Client: My target is a Knr4/Smi1-like domain-containing protein from Planctomycetia: MSKVDWEAIFQDITKESPATNDDIAFLQEAALAPLTEDEIVEINATQNPYPASNPLYNEYEPFDPTGWVIPQRKFPDSFVDCLRWSNGGNFVNGEREFGMFGPEEIRQYLLSYQLPEYMPGAVPFALDGGGGFFLFDMRNEVAVQSVRMDERPARLIAGRVGSLVRRPRLR

The starting design is a 73-residue minibinder: MREKSRARFMKKQLDYLLEKIAENPDKKSKKRKIYARQGWVAYRLLSKYRKKLNYSPEEFEELIKKKKKLLEQ

The predicted pose of the binder on its target:
Amino acid sequence: MSKVDWEAIFQDITKESPATNDDIAFLQEAALAPLTEDEIVEINATQNPYPASNPLYNEYEPFDPTGWVIPQRKFPDSFVDCLRWSNGGNFVNGEREFGMFGPEEIRQYLLSYQLPEYMPGAVPFALDGGGGFFLFDMRNEVAVQSVRMDERPARLIAGRVGSLVRRPRLR
Amino acid sequence: MREKSRARFMKKQLDYLLEKIAENPDKKSKKRKIYARQGWVAYRLLSKYRKKLNYSPEEFEELIKKKKKLLEQ
């Protein structure tokens, strides 16, 4: 399927080994799986960010992770192709720097940053080098960039690999 | 090399979130609470990546001490 020359698109490449079939299986079958009981326990145990000595500790309002809806959708073929070239890594295209995730990092960042609570349907696939993420909007199956967690995400259209060079728009 | 770049990205993410916290001084603000929670995530991830930043333990402690204090406000 892929016709993309990743080496030609990116600069300052820090490449990892190509994703294995096990890596892709994790991506498509496990990265967005429903929360396990162990994950629910861990999220609940760590969701209050304040130490007990901080006055804000007792004012923390807990969320209920069992209510999270994690999108049950396949990742775009272009992203899978990118992982088969490099299972995560660091790449530059124009003014954009990508701290690209491997499949296990996607789940790690999805859950640790509580994205299902604050940005339902958003799935992070890279750090953006400016304090945010590049994300797929799995409700609409398009990539978005978010640097403001409480606003509509900036949109990055990533239906194909080459679309990673498109600029997102806040709508 | 991935771990080293992750540490750099986490530092930038923490700095961004600290900026957002400062822009939202009302401690009861929903935005501030979200930024604070995510700021602590970034802080903890950065602390795990200390060795990848080529800081001595003393240099790293100095770097993050100020940022931790800002998160506690």

How does it sit on the target?

Consultant: Mainly through its first two helices. On helix 1, binder F9 and M10 lie against target L127, while binder R6 and R8 form salt bridges with target E105 and E97. On helix 2, binder Q38, V41 and L45 meet the target helix carrying Y109, S112 and Y113, and binder W40 rests on target P49 in a loop. All structures and binding effects here are model predictions, so experiments could show something different.

Client: With that as the template, what do R8Q and Q38V do?

Consultant: The candidate ranks lower. Binder position 8 loses its salt bridge to target E97. Valine at 38 still touches target Y113 and M149, but cannot make glutamine's hydrogen bond to the Y113 backbone. Either change could be responsible, and neither is kept.

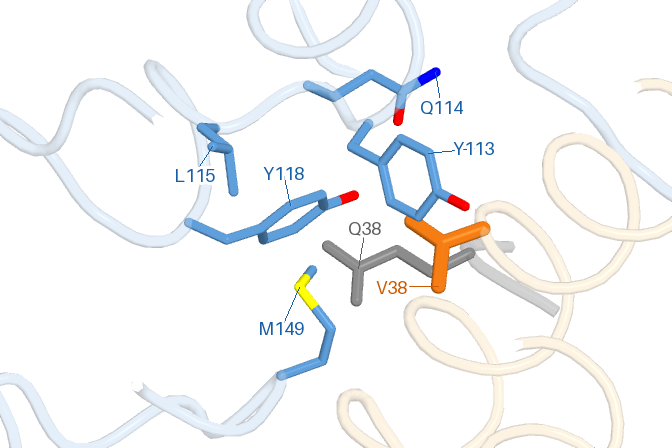
Q38V near target Y113 and M149, with the old side chain gray, the new one orange and target residues blue. These views use one predicted model apiece and draw its polar contacts as dashes; only those that persist from model to model count as bonds in the text.

Client: What about I34F with V41T, both on helix 2?

Consultant: Predicted affinity is about the same, so the template stays. Binder F34 reaches target M149 as well as Y118, and binder T41 adds a hydrogen bond to the backbone of target S112. Together, these extra contacts bring no net benefit.

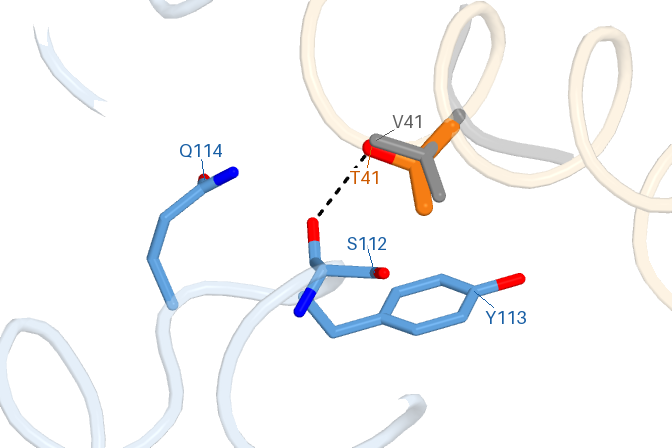
V41T beside target S112, Y113 and Q114.

Client: And Q38K alone?

Consultant: The modelled interaction gets weaker. Lysine leaves target Y113, lies against Y118 and hydrogen-bonds to the M149 backbone instead. A positive charge may be poorly accommodated among these largely nonpolar side chains. The template keeps Q38.

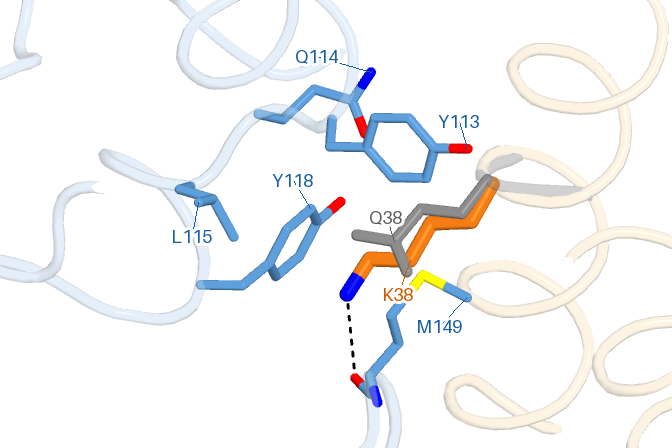
Q38K among target Y113, Y118 and M149.

Client: What does V41T do by itself?

Consultant: It ranks higher and becomes the template. Threonine is about valine's size, so it preserves the fit against target S112 and Y113, while its hydroxyl bonds to the S112 backbone. That plausibly explains the gain, although binder K12 and R37 also find backbone partners at target G129 and Q47. It suggests that I34F offsets the benefit in the earlier pair.

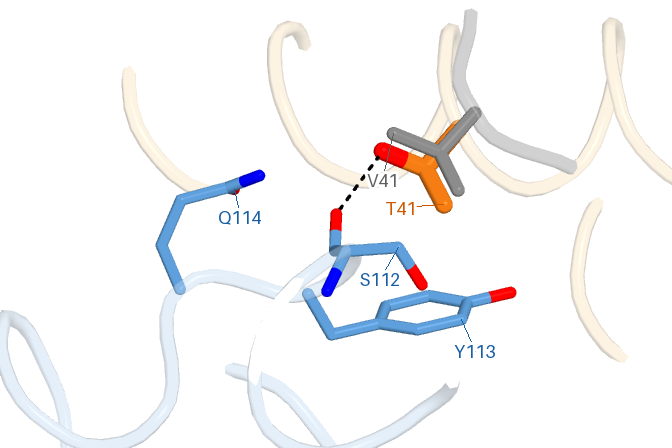
V41T with target residues S112 through Q114.

Client: How does Q38I fare on this template?

Consultant: Predicted affinity is far lower, and the change is dropped. Isoleucine still touches target Y113 but loses the backbone hydrogen bond, and neighboring binder R37 shifts from target Q47 and Q114 toward Y118. Like valine, isoleucine branches close to the backbone, so an awkward shape may matter more than the missing bond.

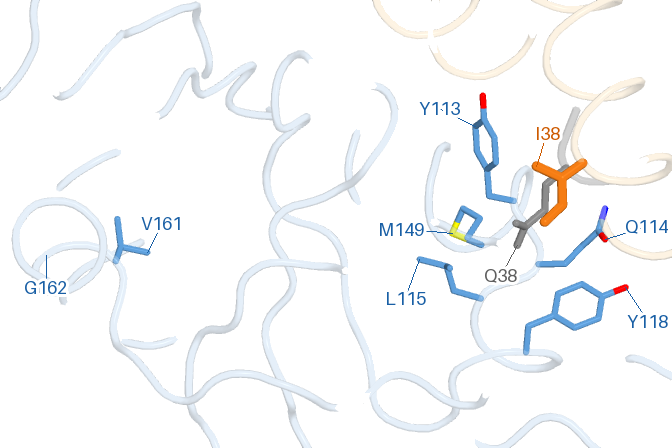
Q38I surrounded by target Y113, Q114, L115, Y118 and M149.

Client: What about L17K and R37L?

Consultant: The ranking holds about level, and neither is adopted. On helix 1, binder L17 only grazes target Y113, whereas lysine bonds to the backbone of target G131. Leucine at 37 gives up arginine's bond to target Q47 but stays against Q47, P49 and Q114. Nonpolar contact may do much of the work there, or the two changes may cancel.

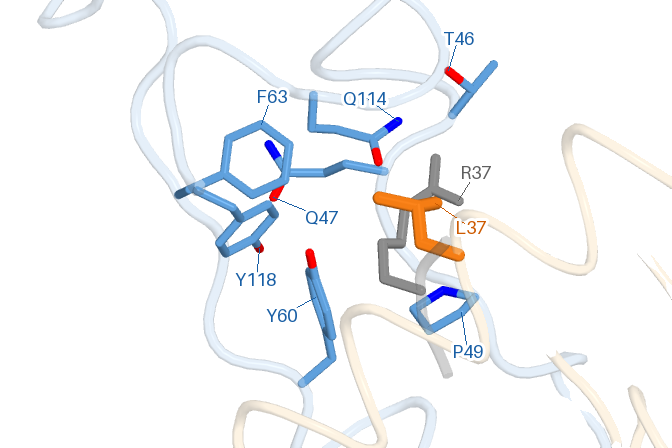
R37L near target Q47, P49, F63 and Q114.

Client: And R2F with R37N?

Consultant: This pair weakens the modelled interaction, so the template stands. In the binder's opening loop, F2 trades a salt bridge to target E105 and a bond to the N87 backbone for contact with E16 and G89. The shorter binder N37 keeps target P49 and bonds to Y118, but loses Q47, Y60 and Q114. The cost could come from either site.

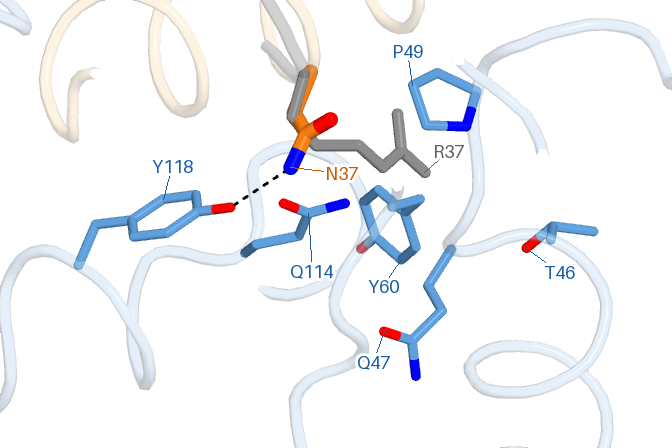
R37N with target Q47, P49, Y60, Q114 and Y118.

Client: What happens with F9L and M10F?

Consultant: Predicted affinity is higher, and both enter the template. Binder L9 keeps target L127 and G129 while letting go of E97 and G99. Binder F10 retains methionine's contacts with target Y109 and L127 and adds Y113. An aromatic ring may be better placed beside those tyrosines than beside a glutamate, but neither change can be credited separately.

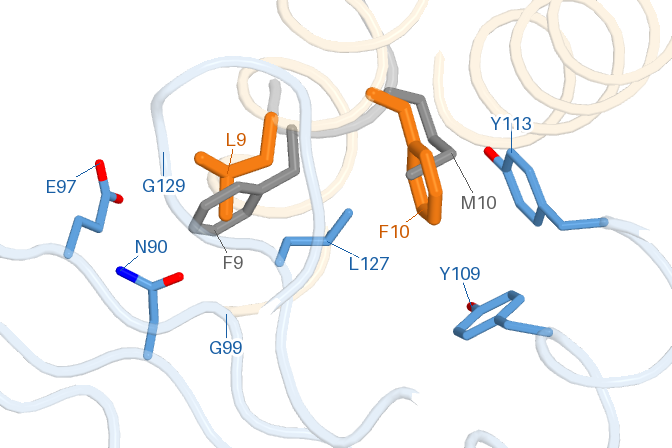
F9L and M10F near target E97, Y109, Y113, L127 and G129.

Client: How about L9Y with L71V?

Consultant: That candidate ranks lower and is set aside. Binder Y9 regains target E97 and G99 and forms hydrogen bonds to N90 and E97. Position 71, on binder helix 3, only skims the target with either side chain. The new contacts don't explain the decline, though binder K33 loses a salt bridge to target E61 elsewhere.

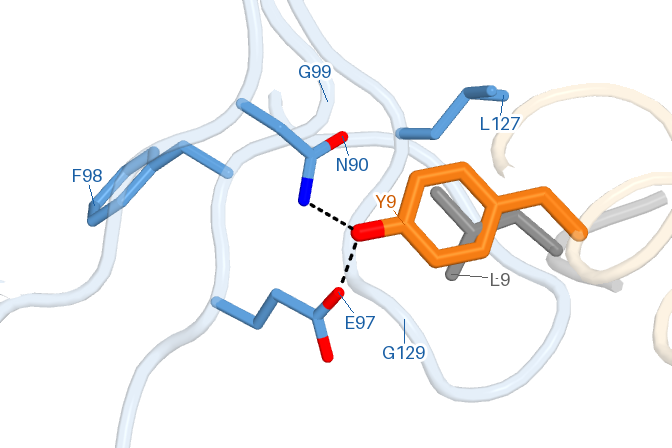
L9Y beside target N90, E97, G99 and L127.

Client: What do R6K and F60A do?

Consultant: The modelled interaction gets stronger, making this the template. Binder K6 keeps the salt bridge to target E105 but loses arginine's bond to the M100 backbone. Nearby, binder M1 settles against target G99 and F101. Binder position 60, on helix 3, has no lasting target contact before or after. The gain may therefore be indirect, and its source remains unclear.

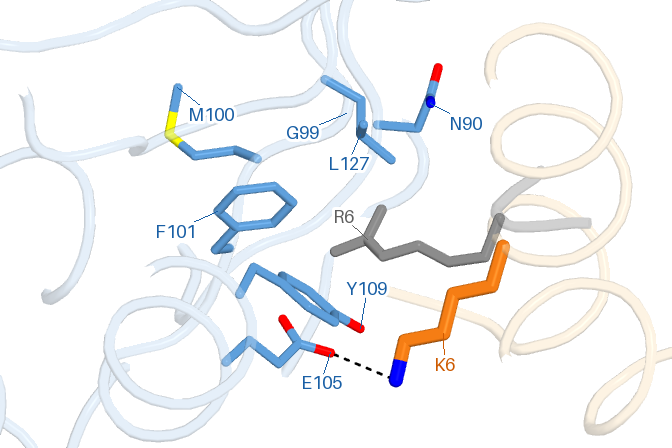
R6K near target M100, F101 and E105.

Client: And M1S with S5N?

Consultant: Predicted affinity hardly moves, so both are left out. Serine at binder position 1 gives up methionine's contacts with target G99, F101 and L127. On helix 1, binder N5 bonds to target T14 and sits more closely against N90 than serine does. A gain may be balancing a loss.

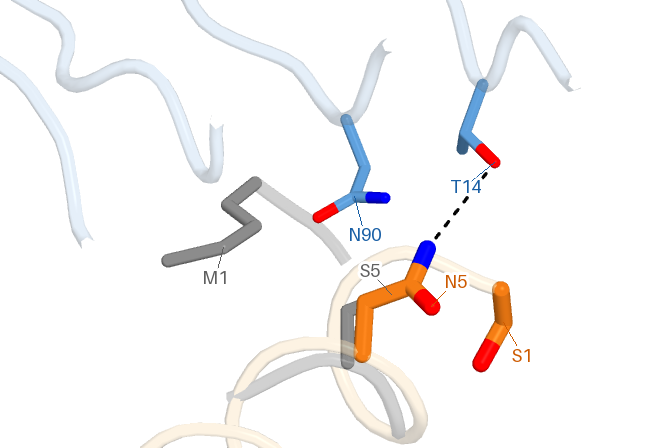
M1S and S5N near target T14 and N90, with the old binder overlaid on the new pose.

Client: What about M1H and W40L?

Consultant: Together they rank lower, and the template is unchanged. Binder H1 finds no stable partner in place of methionine's patch around target F101. Binder L40 keeps target P49 but loses Y50, which the broad tryptophan ring reaches. The bridge from binder K33 to target E61 also goes. Reduced nonpolar contact at either changed site is a plausible cause.

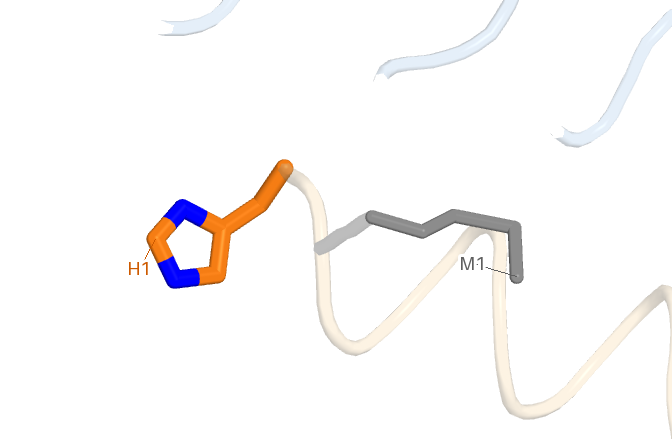
M1H with the old binder overlaid on the new pose and no target residue near enough to draw.

Client: What does Y16F do?

Consultant: The modelled interaction is essentially unchanged, and binder Y16 stays. Without its hydroxyl, this helix 1 ring loses a hydrogen bond to target D150, but remains against G131 and picks up M149. The hydroxyl appears dispensable.

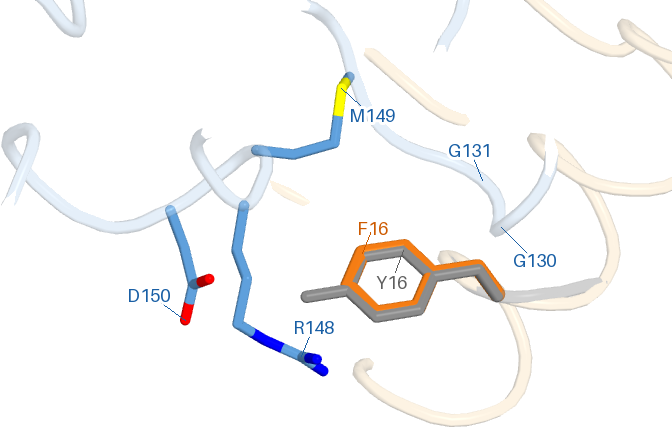
Y16F beside target G131, M149 and D150.

Client: And Q38A?

Consultant: It ranks about the same, so Q38 remains. Alanine touches target Y113 but loses the backbone bond and the contacts with Y118 and M149. Losing that bond is therefore unlikely to explain the lysine and isoleucine results by itself. Although the templates differ, the site seems to accept a small side chain more readily than a charged or beta-branched one.

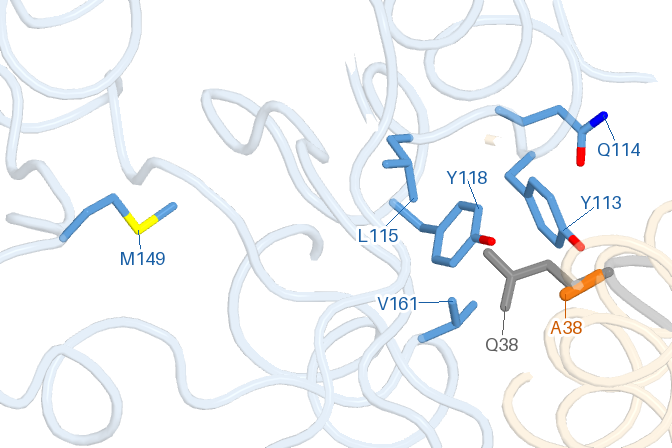
Q38A among target Y113, Y118 and M149.

Client: What about A42D with L45H?

Consultant: Predicted affinity is lower, and neither is carried forward. Both helix 2 positions keep their contacts with the target tyrosines, while binder D42 adds a hydrogen bond to target Y113 and binder H45 adds one to target S112. Those bonds may not repay the cost of stripping water from polar groups, especially a charged aspartate, against an aromatic surface.

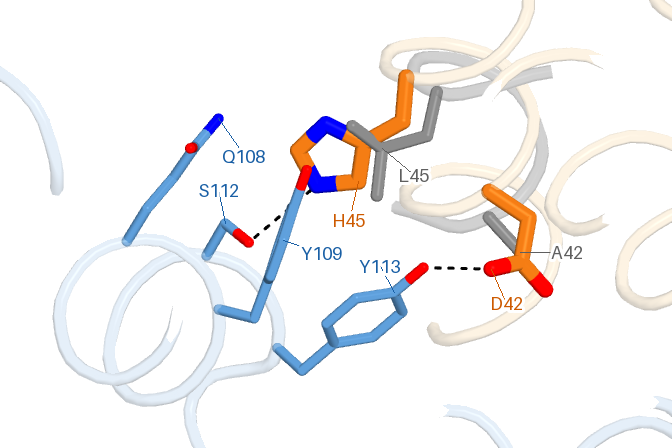
A42D and L45H near target Y109, S112 and Y113.

Client: Which design is best overall?

Consultant: The one carrying R6K, F9L, M10F, V41T and F60A, which ranks far higher than the start and has a confidently predicted interface: MREKSKARLFKKQLDYLLEKIAENPDKKSKKRKIYARQGWTAYRLLSKYRKKLNYSPEEAEELIKKKKKLLEQ

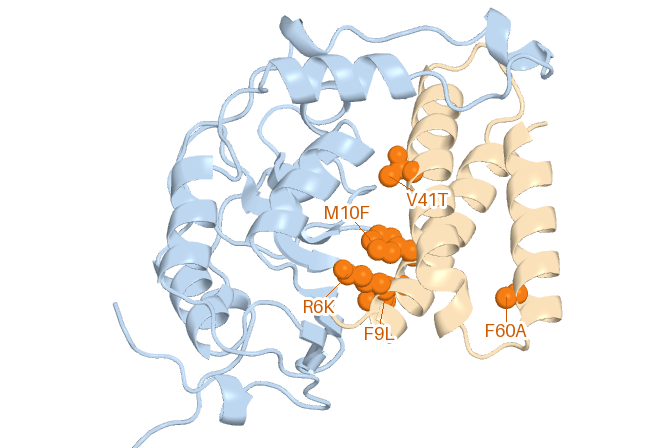
The final complex, with the target pale blue, the binder pale orange and side chains that differ from the start as orange spheres.

Client: So what does this target want from a binder?

Consultant: The predictions favor nonpolar cover over target Y109, Y113 and L127, supplied by binder L9, F10, A42 and L45, with binder Q13 hydrogen-bonding to target Y113. The clearest single gain is threonine at binder position 41, a compact side chain that also bonds to the target S112 backbone.

Around that center, the favored design sets positive binder residues K6, R8 and K33 against target E105, E97 and E61. It also has long or broad side chains at binder positions 37 and 40, against the loop around target P49. Binder position 16 accepts tyrosine or phenylalanine, and 38 accepts glutamine or alanine.

The predictions disfavor lysine and especially isoleucine at binder position 38. Less certainly, because the changes come in pairs, they argue against tyrosine at 9, asparagine at 37, a smaller side chain at 40, and polar replacements at 42 and 45, even where these add hydrogen bonds.